The binder in this series covered a mostly hydrophobic patch on a DUF4440 domain-containing protein from Actinomycetes. Several strands formed the floor of the site, bordered by a helix carrying a lysine, an acidic turn between strands, and the target's C-terminal tail. Every structure and outcome described here came from a computer prediction, and none was measured at the bench.

Target sequence: MTAATPDVDLFSLELTDDPEVQNDVFLKIFNSGNGAAFDNLYRADAISNLTGGPLTGEARTKGIIELLAKGPTLKSVVKHSYTADDVTLIVVDFELGLPGEDGELVQIKGSCTDVIRRAEDGKWLMAVDRPVADITV

Starting binder sequence: NSKKELLAILDKIEKAVDEFDGEEEQEKKIEELMEEFVDVFREAGGPYDIDILSRYLELRRKFRRKKAAQ

The 70-residue minibinder met this surface with its second helix, its third helix and the loop between them. Each trial made one or more swaps in the template, meaning the best design so far, and was judged against it.

In trial 1, the binder with D51T was predicted to underperform the template. D51, on the binder's third helix, had formed a salt bridge with the target's K70. Threonine has no charge and only grazed that lysine, while the binder's F41 and Y48 also lost some packing. The missing charge pair was a likely cause, and aspartate stayed.

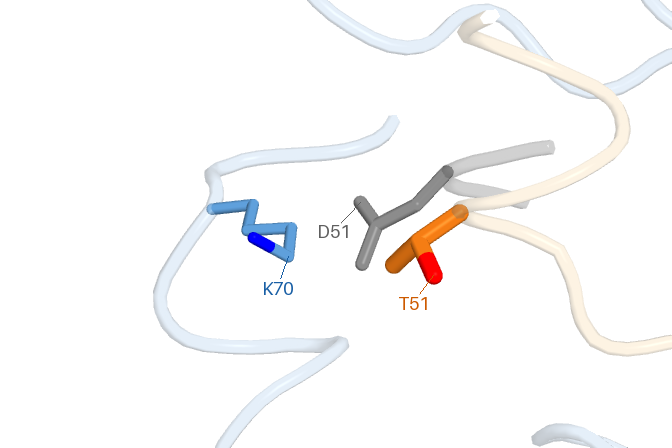
D51T beside target K70, with the old side chain in gray, the new one in orange and the target in blue. Only one of the repeated predictions is pictured each time, with dashes for its possible hydrogen bonds; a bond that most other predictions lack is treated as absent in the text.

For binding to the target, I50V in trial 2 was computed to be beneficial. At the start of the third helix, valine touched the target's L67, K70, L98 and I108, just as isoleucine had. Nearby, the binder's Y48 gained packing against target I108 and A133, though some contacts elsewhere fell away. A smaller side chain may have let the neighboring loop settle closer. This variant became the template.

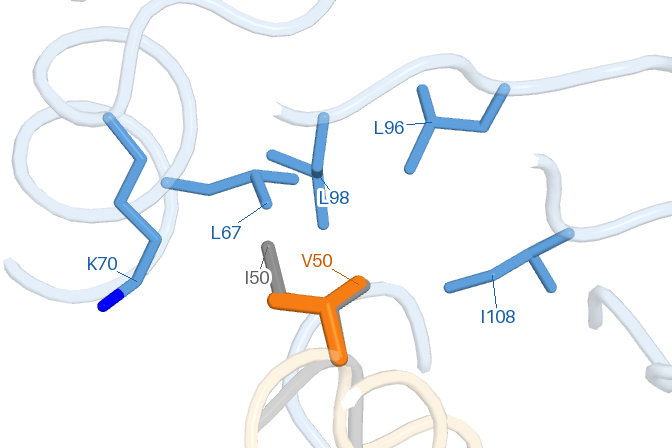
I50V among target L67, K70, L96, L98 and I108.

The M34I swap in trial 3 seemed to do nothing to predicted binding. Methionine had reached from the second helix to V137, the target's last residue, whereas the shorter isoleucine made no lasting contact. The binder's Y56 gained a hydrogen bond to the backbone of target I135, so the loss may have been offset or simply unimportant. The template kept M34.

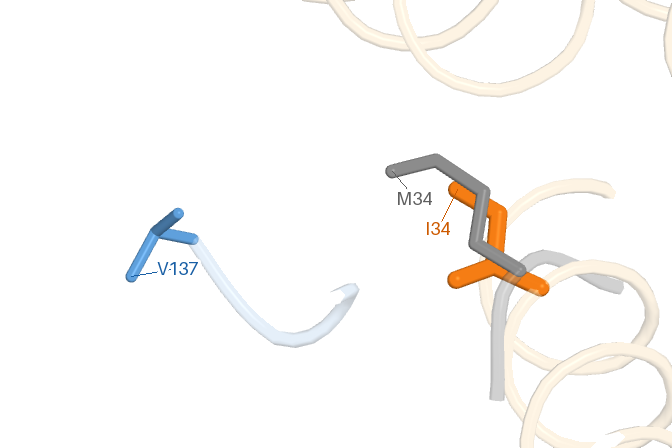
M34I near target V137.

In trial 4, the binder with Y56D was predicted to fall far short of the template. This third-helix tyrosine had rested against the target's T136 and hydrogen-bonded to its backbone. With aspartate, the binder could not be placed reliably, leaving its new contacts unknown. A short, charged side chain probably could not replace the ring's reach and surface. The swap was dropped.

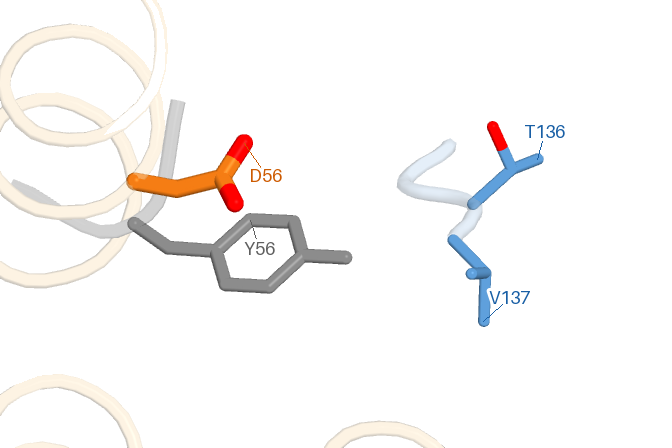
Y56D laid onto the earlier design's pose, with target T136 and V137.

For modelled binding, R61W in trial 5 was strongly detrimental. From the third helix, arginine had made salt bridges with the target's D102 and E104 and a hydrogen bond to the backbone of L105. Tryptophan only leaned on E104, and the binder's R65 lost its own salt bridge to that residue. The bulky ring may have unsettled the binder's fit along this acidic edge. R61 remained.

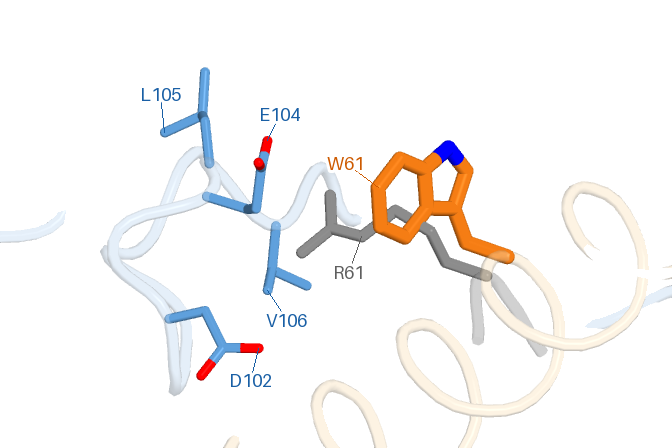
R61W beside target D102, E104, L105 and V106.

Trial 6 combined Y56T/R60P/R61V, which seemed to hurt predicted binding badly. In the template, Y56 and R60 had held the target's tail around T136, while R61 faced its acidic turn. No trustworthy arrangement emerged for the variant. All three swaps removed long side chains from the third helix, and proline can also distort a helix, but the blame could not be divided. None was kept.

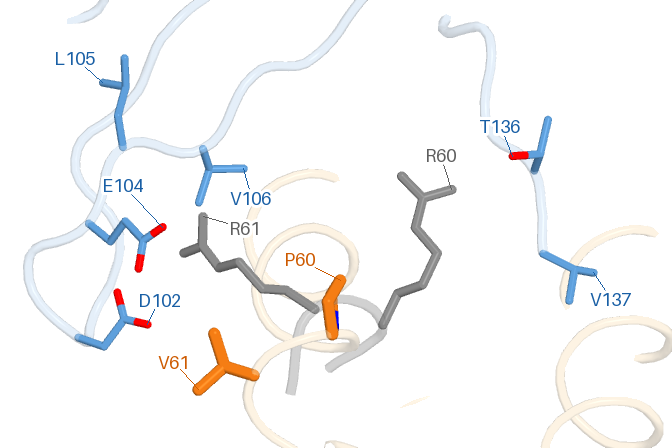
R61V and R60P laid onto the earlier design's pose, with target D102, E104, L105, V106, T136 and V137.

The binder with R60Y, in trial 7, was expected to underperform the template by a wide margin. Tyrosine preserved the packing against target V137 but lost arginine's hydrogen bonds to the side chain and backbone of target T136. Covering the tail was apparently not enough without those polar links, which a flexible arginine is well built to supply. The template stood.

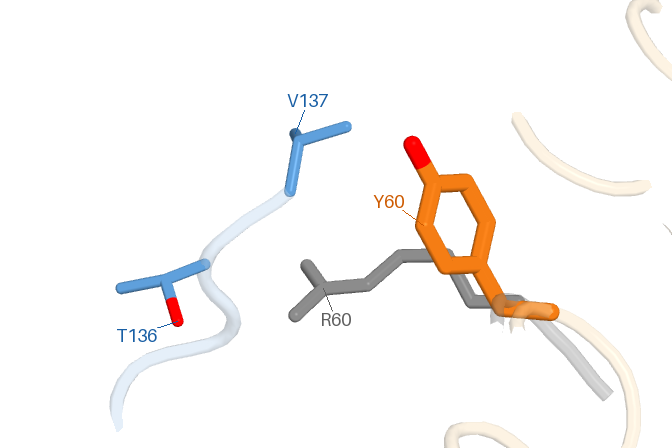
R60Y next to target T136 and V137.

In trial 8, Y48L was predicted to benefit binding. Both residues at this loop position made a backbone hydrogen bond with the target's G52 and touched its F94 and P131. Leucine gave up target L50, I108 and A133 but reached L96, and the binder's G46 gained a backbone-to-backbone hydrogen bond with A133. The smaller side chain may have suited the hydrophobic pocket better, letting the loop lie against the strand. Y48L joined I50V in the template.

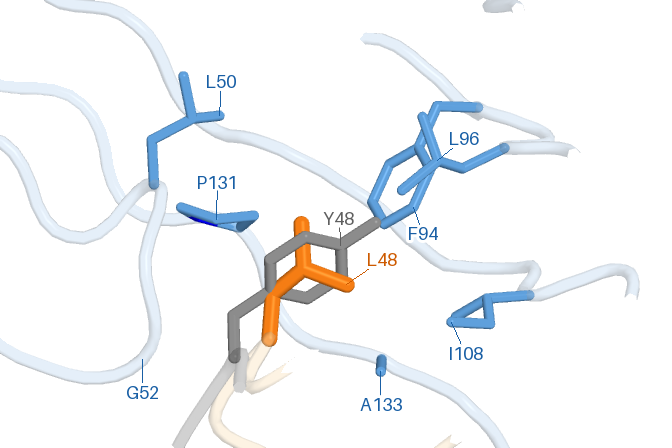
Y48L among target L50, G52, F94, L96, I108, P131 and A133.

The L48I swap in trial 9 appeared to hurt modelled binding severely. Isoleucine kept the backbone bond to target G52 and the packing on F94 and P131, but traded L96 for A133. So modest a shift hardly explained the size of the drop. Isoleucine branches closer to the backbone than leucine, and that shape may have fitted the loop or pocket poorly. Leucine stayed.

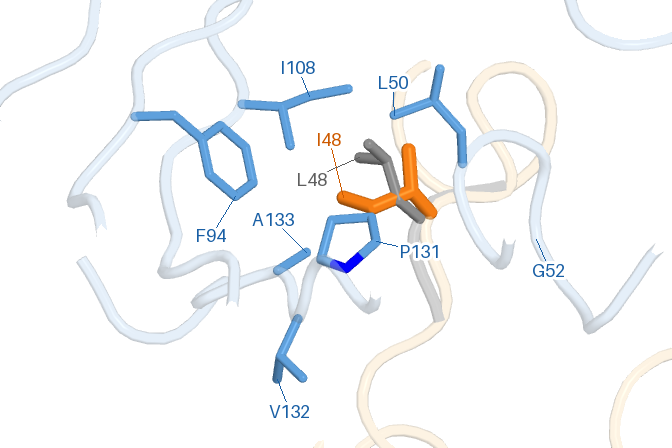
L48I among target L50, G52, F94, I108, P131, V132 and A133.

In trial 10, the binder with R61H roughly matched the template in predicted binding. Histidine held no steady contact, giving up arginine's salt bridge to target E104 and its hydrogen bond to L105. Among other shifts, the binder's M34, E35 and V38 gained packing on the target's tail, which may have compensated. Arginine's contacts thus looked dispensable here, but the swap was not adopted.

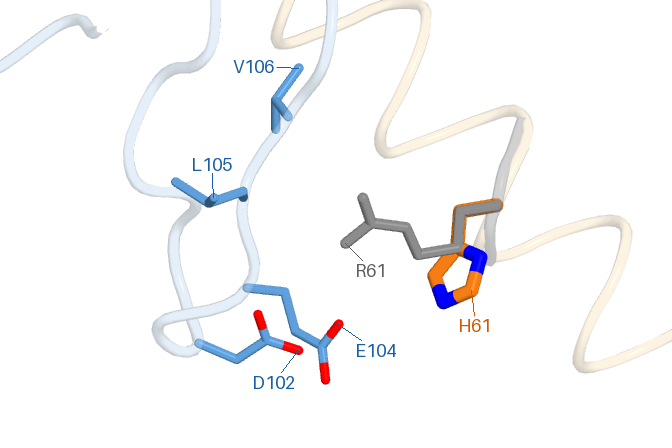
R61H beside target D102, E104, L105 and V106.

For binding to the target, E31L/E35Q/F41H in trial 11 was computed to be beneficial. All three positions lay on the second helix, where neither glutamate had made a steady contact. Q35 now rested on target V137 and L31 brushed it, while H41 covered target A133 and I135 as phenylalanine had. The binder's M34 and V38 also gained packing on the tail, though R60 lost some backbone hydrogen bonds there. Removing negative charge near the target's terminal carboxylate may have helped, but no swap could be credited alone. All three were carried forward.

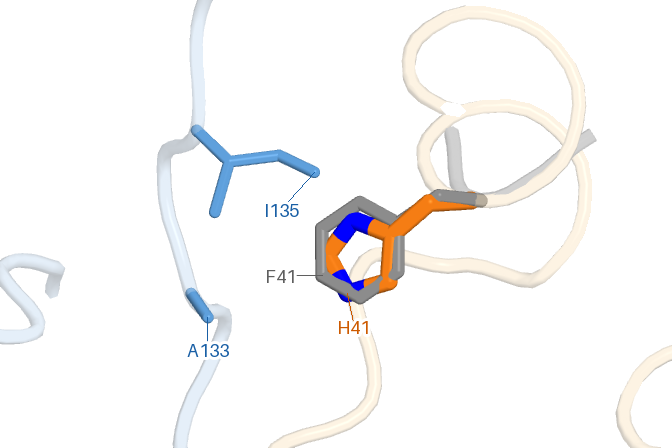
F41H against target A133 and I135.

Trial 12 brought G46L/L53F/L57Y, which seemed to hurt predicted binding. On the third helix, F53 added contact with target A133, and Y57 reached beyond V106 to I108, I135 and the backbone of T136. In the loop, however, L46 lost glycine's backbone bond to target A133 and only skimmed V132, while the binder's L48 slipped off target L96. Disturbing the loop may have outweighed the extra aromatic packing. The set was discarded.

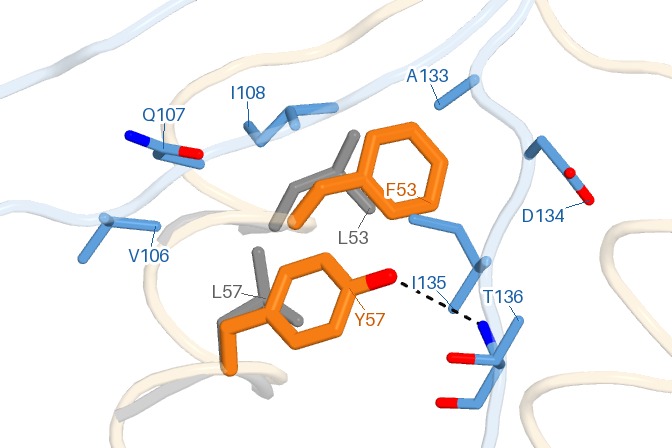
L57Y and L53F with target V106 to I108 and A133 to T136.

In trial 13, the binder with L48Y/D51E/R60F was predicted to trail far behind the template. E51 preserved the salt bridge to target K70. Tyrosine at 48 touched target L50 in place of L96, and F60 lay against V137 without arginine's hydrogen bonds to T136. Those two swaps were the likelier culprits, given the earlier single swaps at the same positions. The template was unchanged.

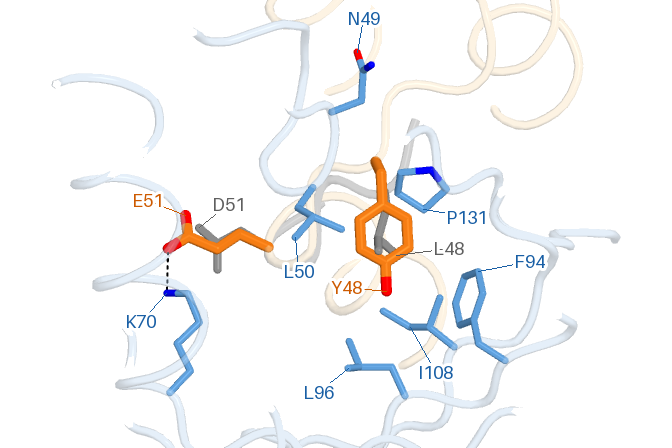
L48Y and D51E with target N49, L50, K70, F94, L96, I108 and P131.

For modelled binding, Q35Y/Y56H/R61E in trial 14 was detrimental. Y35 still touched target V137, but H56 made only faint contact with I135 and T136 and lost tyrosine's hydrogen bond. E61 lost arginine's contacts and put a negative charge near the target's D102 and E104. Either a looser hold on the tail or charge repulsion could have contributed, and the swaps were set aside.

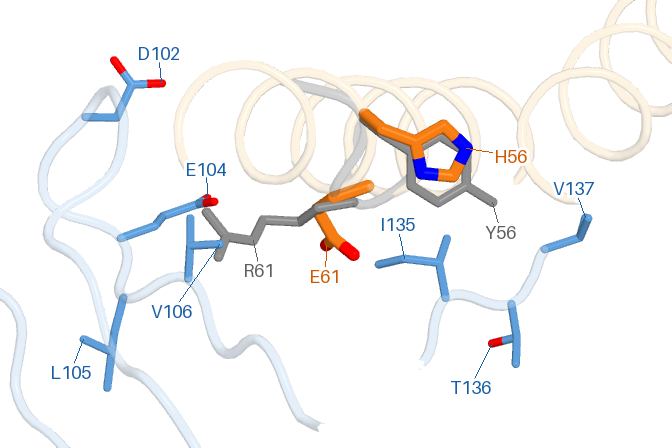
R61E and Y56H with target D102, E104 to V106 and I135 to V137.

The H41Y/E58R/R60V combination in trial 15 appeared to weaken predicted binding. Y41 kept histidine's partners, target A133 and I135. On the third helix, R58 replaced an acid lying near other acids and formed a salt bridge with target E101, which looked attractive. V60, though, lost arginine's hold on the tail, and that may have cost more than the new charge pair returned. None of these swaps went forward.

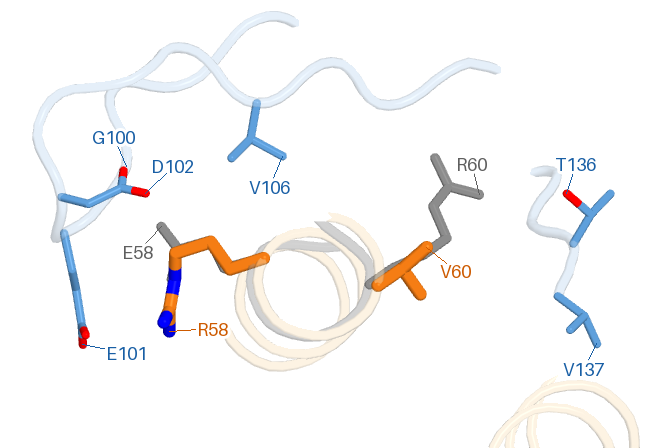
E58R and R60V with target G100, E101, D102, V106, T136 and V137.

In trial 16, the binder with L31V/Q35L/S54V was expected to bind about as well as the template. V31 still only brushed target V137, and L35 lay against it as glutamine had. On the third helix, V54 turned serine's glancing contact into packing on target L98 and V106, but the binder's V38, E58 and R61 each gave up some contact. Gains and losses may have cancelled, and the template stayed.

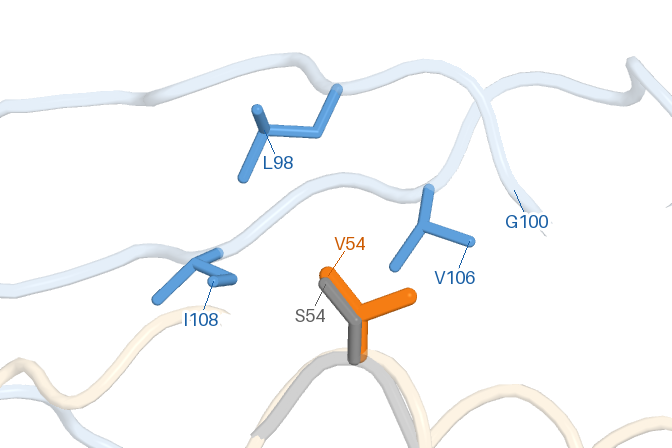
S54V near target L98, G100, V106 and I108.

For predicted binding, S54T in trial 17 was neutral. Threonine, a methyl group larger than serine, also settled against target L98 and V106, and again the binder's E58 lost its packing on V106. Filling this space apparently just exchanged one contact for another, so serine remained.

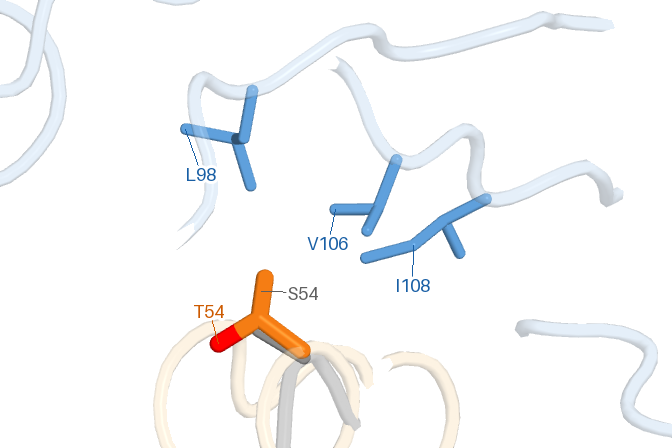
S54T near target L98, V106 and I108.

The best design overall was the template from trial 11, carrying E31L/E35Q/F41H/Y48L/I50V. It was predicted to bind far better than the starting binder, with a confidently modelled interface.

Final binder sequence: NSKKELLAILDKIEKAVDEFDGEEEQEKKILELMQEFVDVHREAGGPLDVDILSRYLELRRKFRRKKAAQ

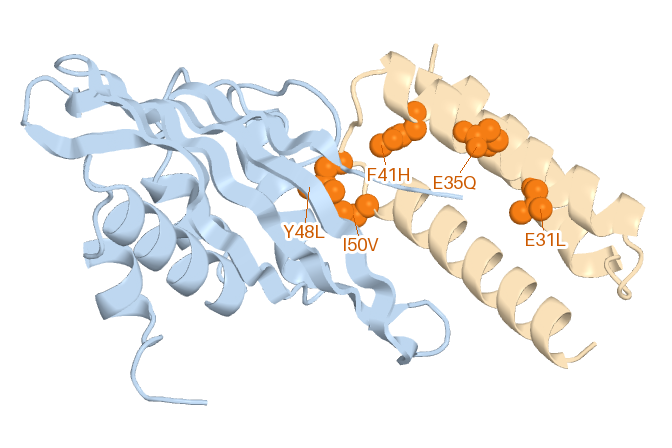
The whole final complex, with the target in pale blue, the binder in pale orange and the side chains that differ from the start as orange spheres.

Taken together, the predictions favored a binder whose loop fitted closely against the target's strands. Binder position 48 did best with leucine, which reached target L96 where tyrosine and isoleucine did not. Valine beat isoleucine at 50, and aspartate at 51, paired with target K70, beat threonine. Glycine at 46 made a backbone bond to target A133 and seemed worth keeping, although it was never swapped alone.

At the target's tail, the predictions favored binder Y56 and R60, long side chains that combined packing with hydrogen bonds to T136. Every variant that replaced either fared worse. On the second helix, uncharged residues at 31 and 35 with histidine at 41 were favored as a group. Position 54 tolerated serine, threonine or valine, and position 61, facing the acidic turn, accepted arginine or histidine. The predictions argued against tryptophan there, and possibly glutamate, and against adding bulky rings at the expense of hydrogen bonds to the tail.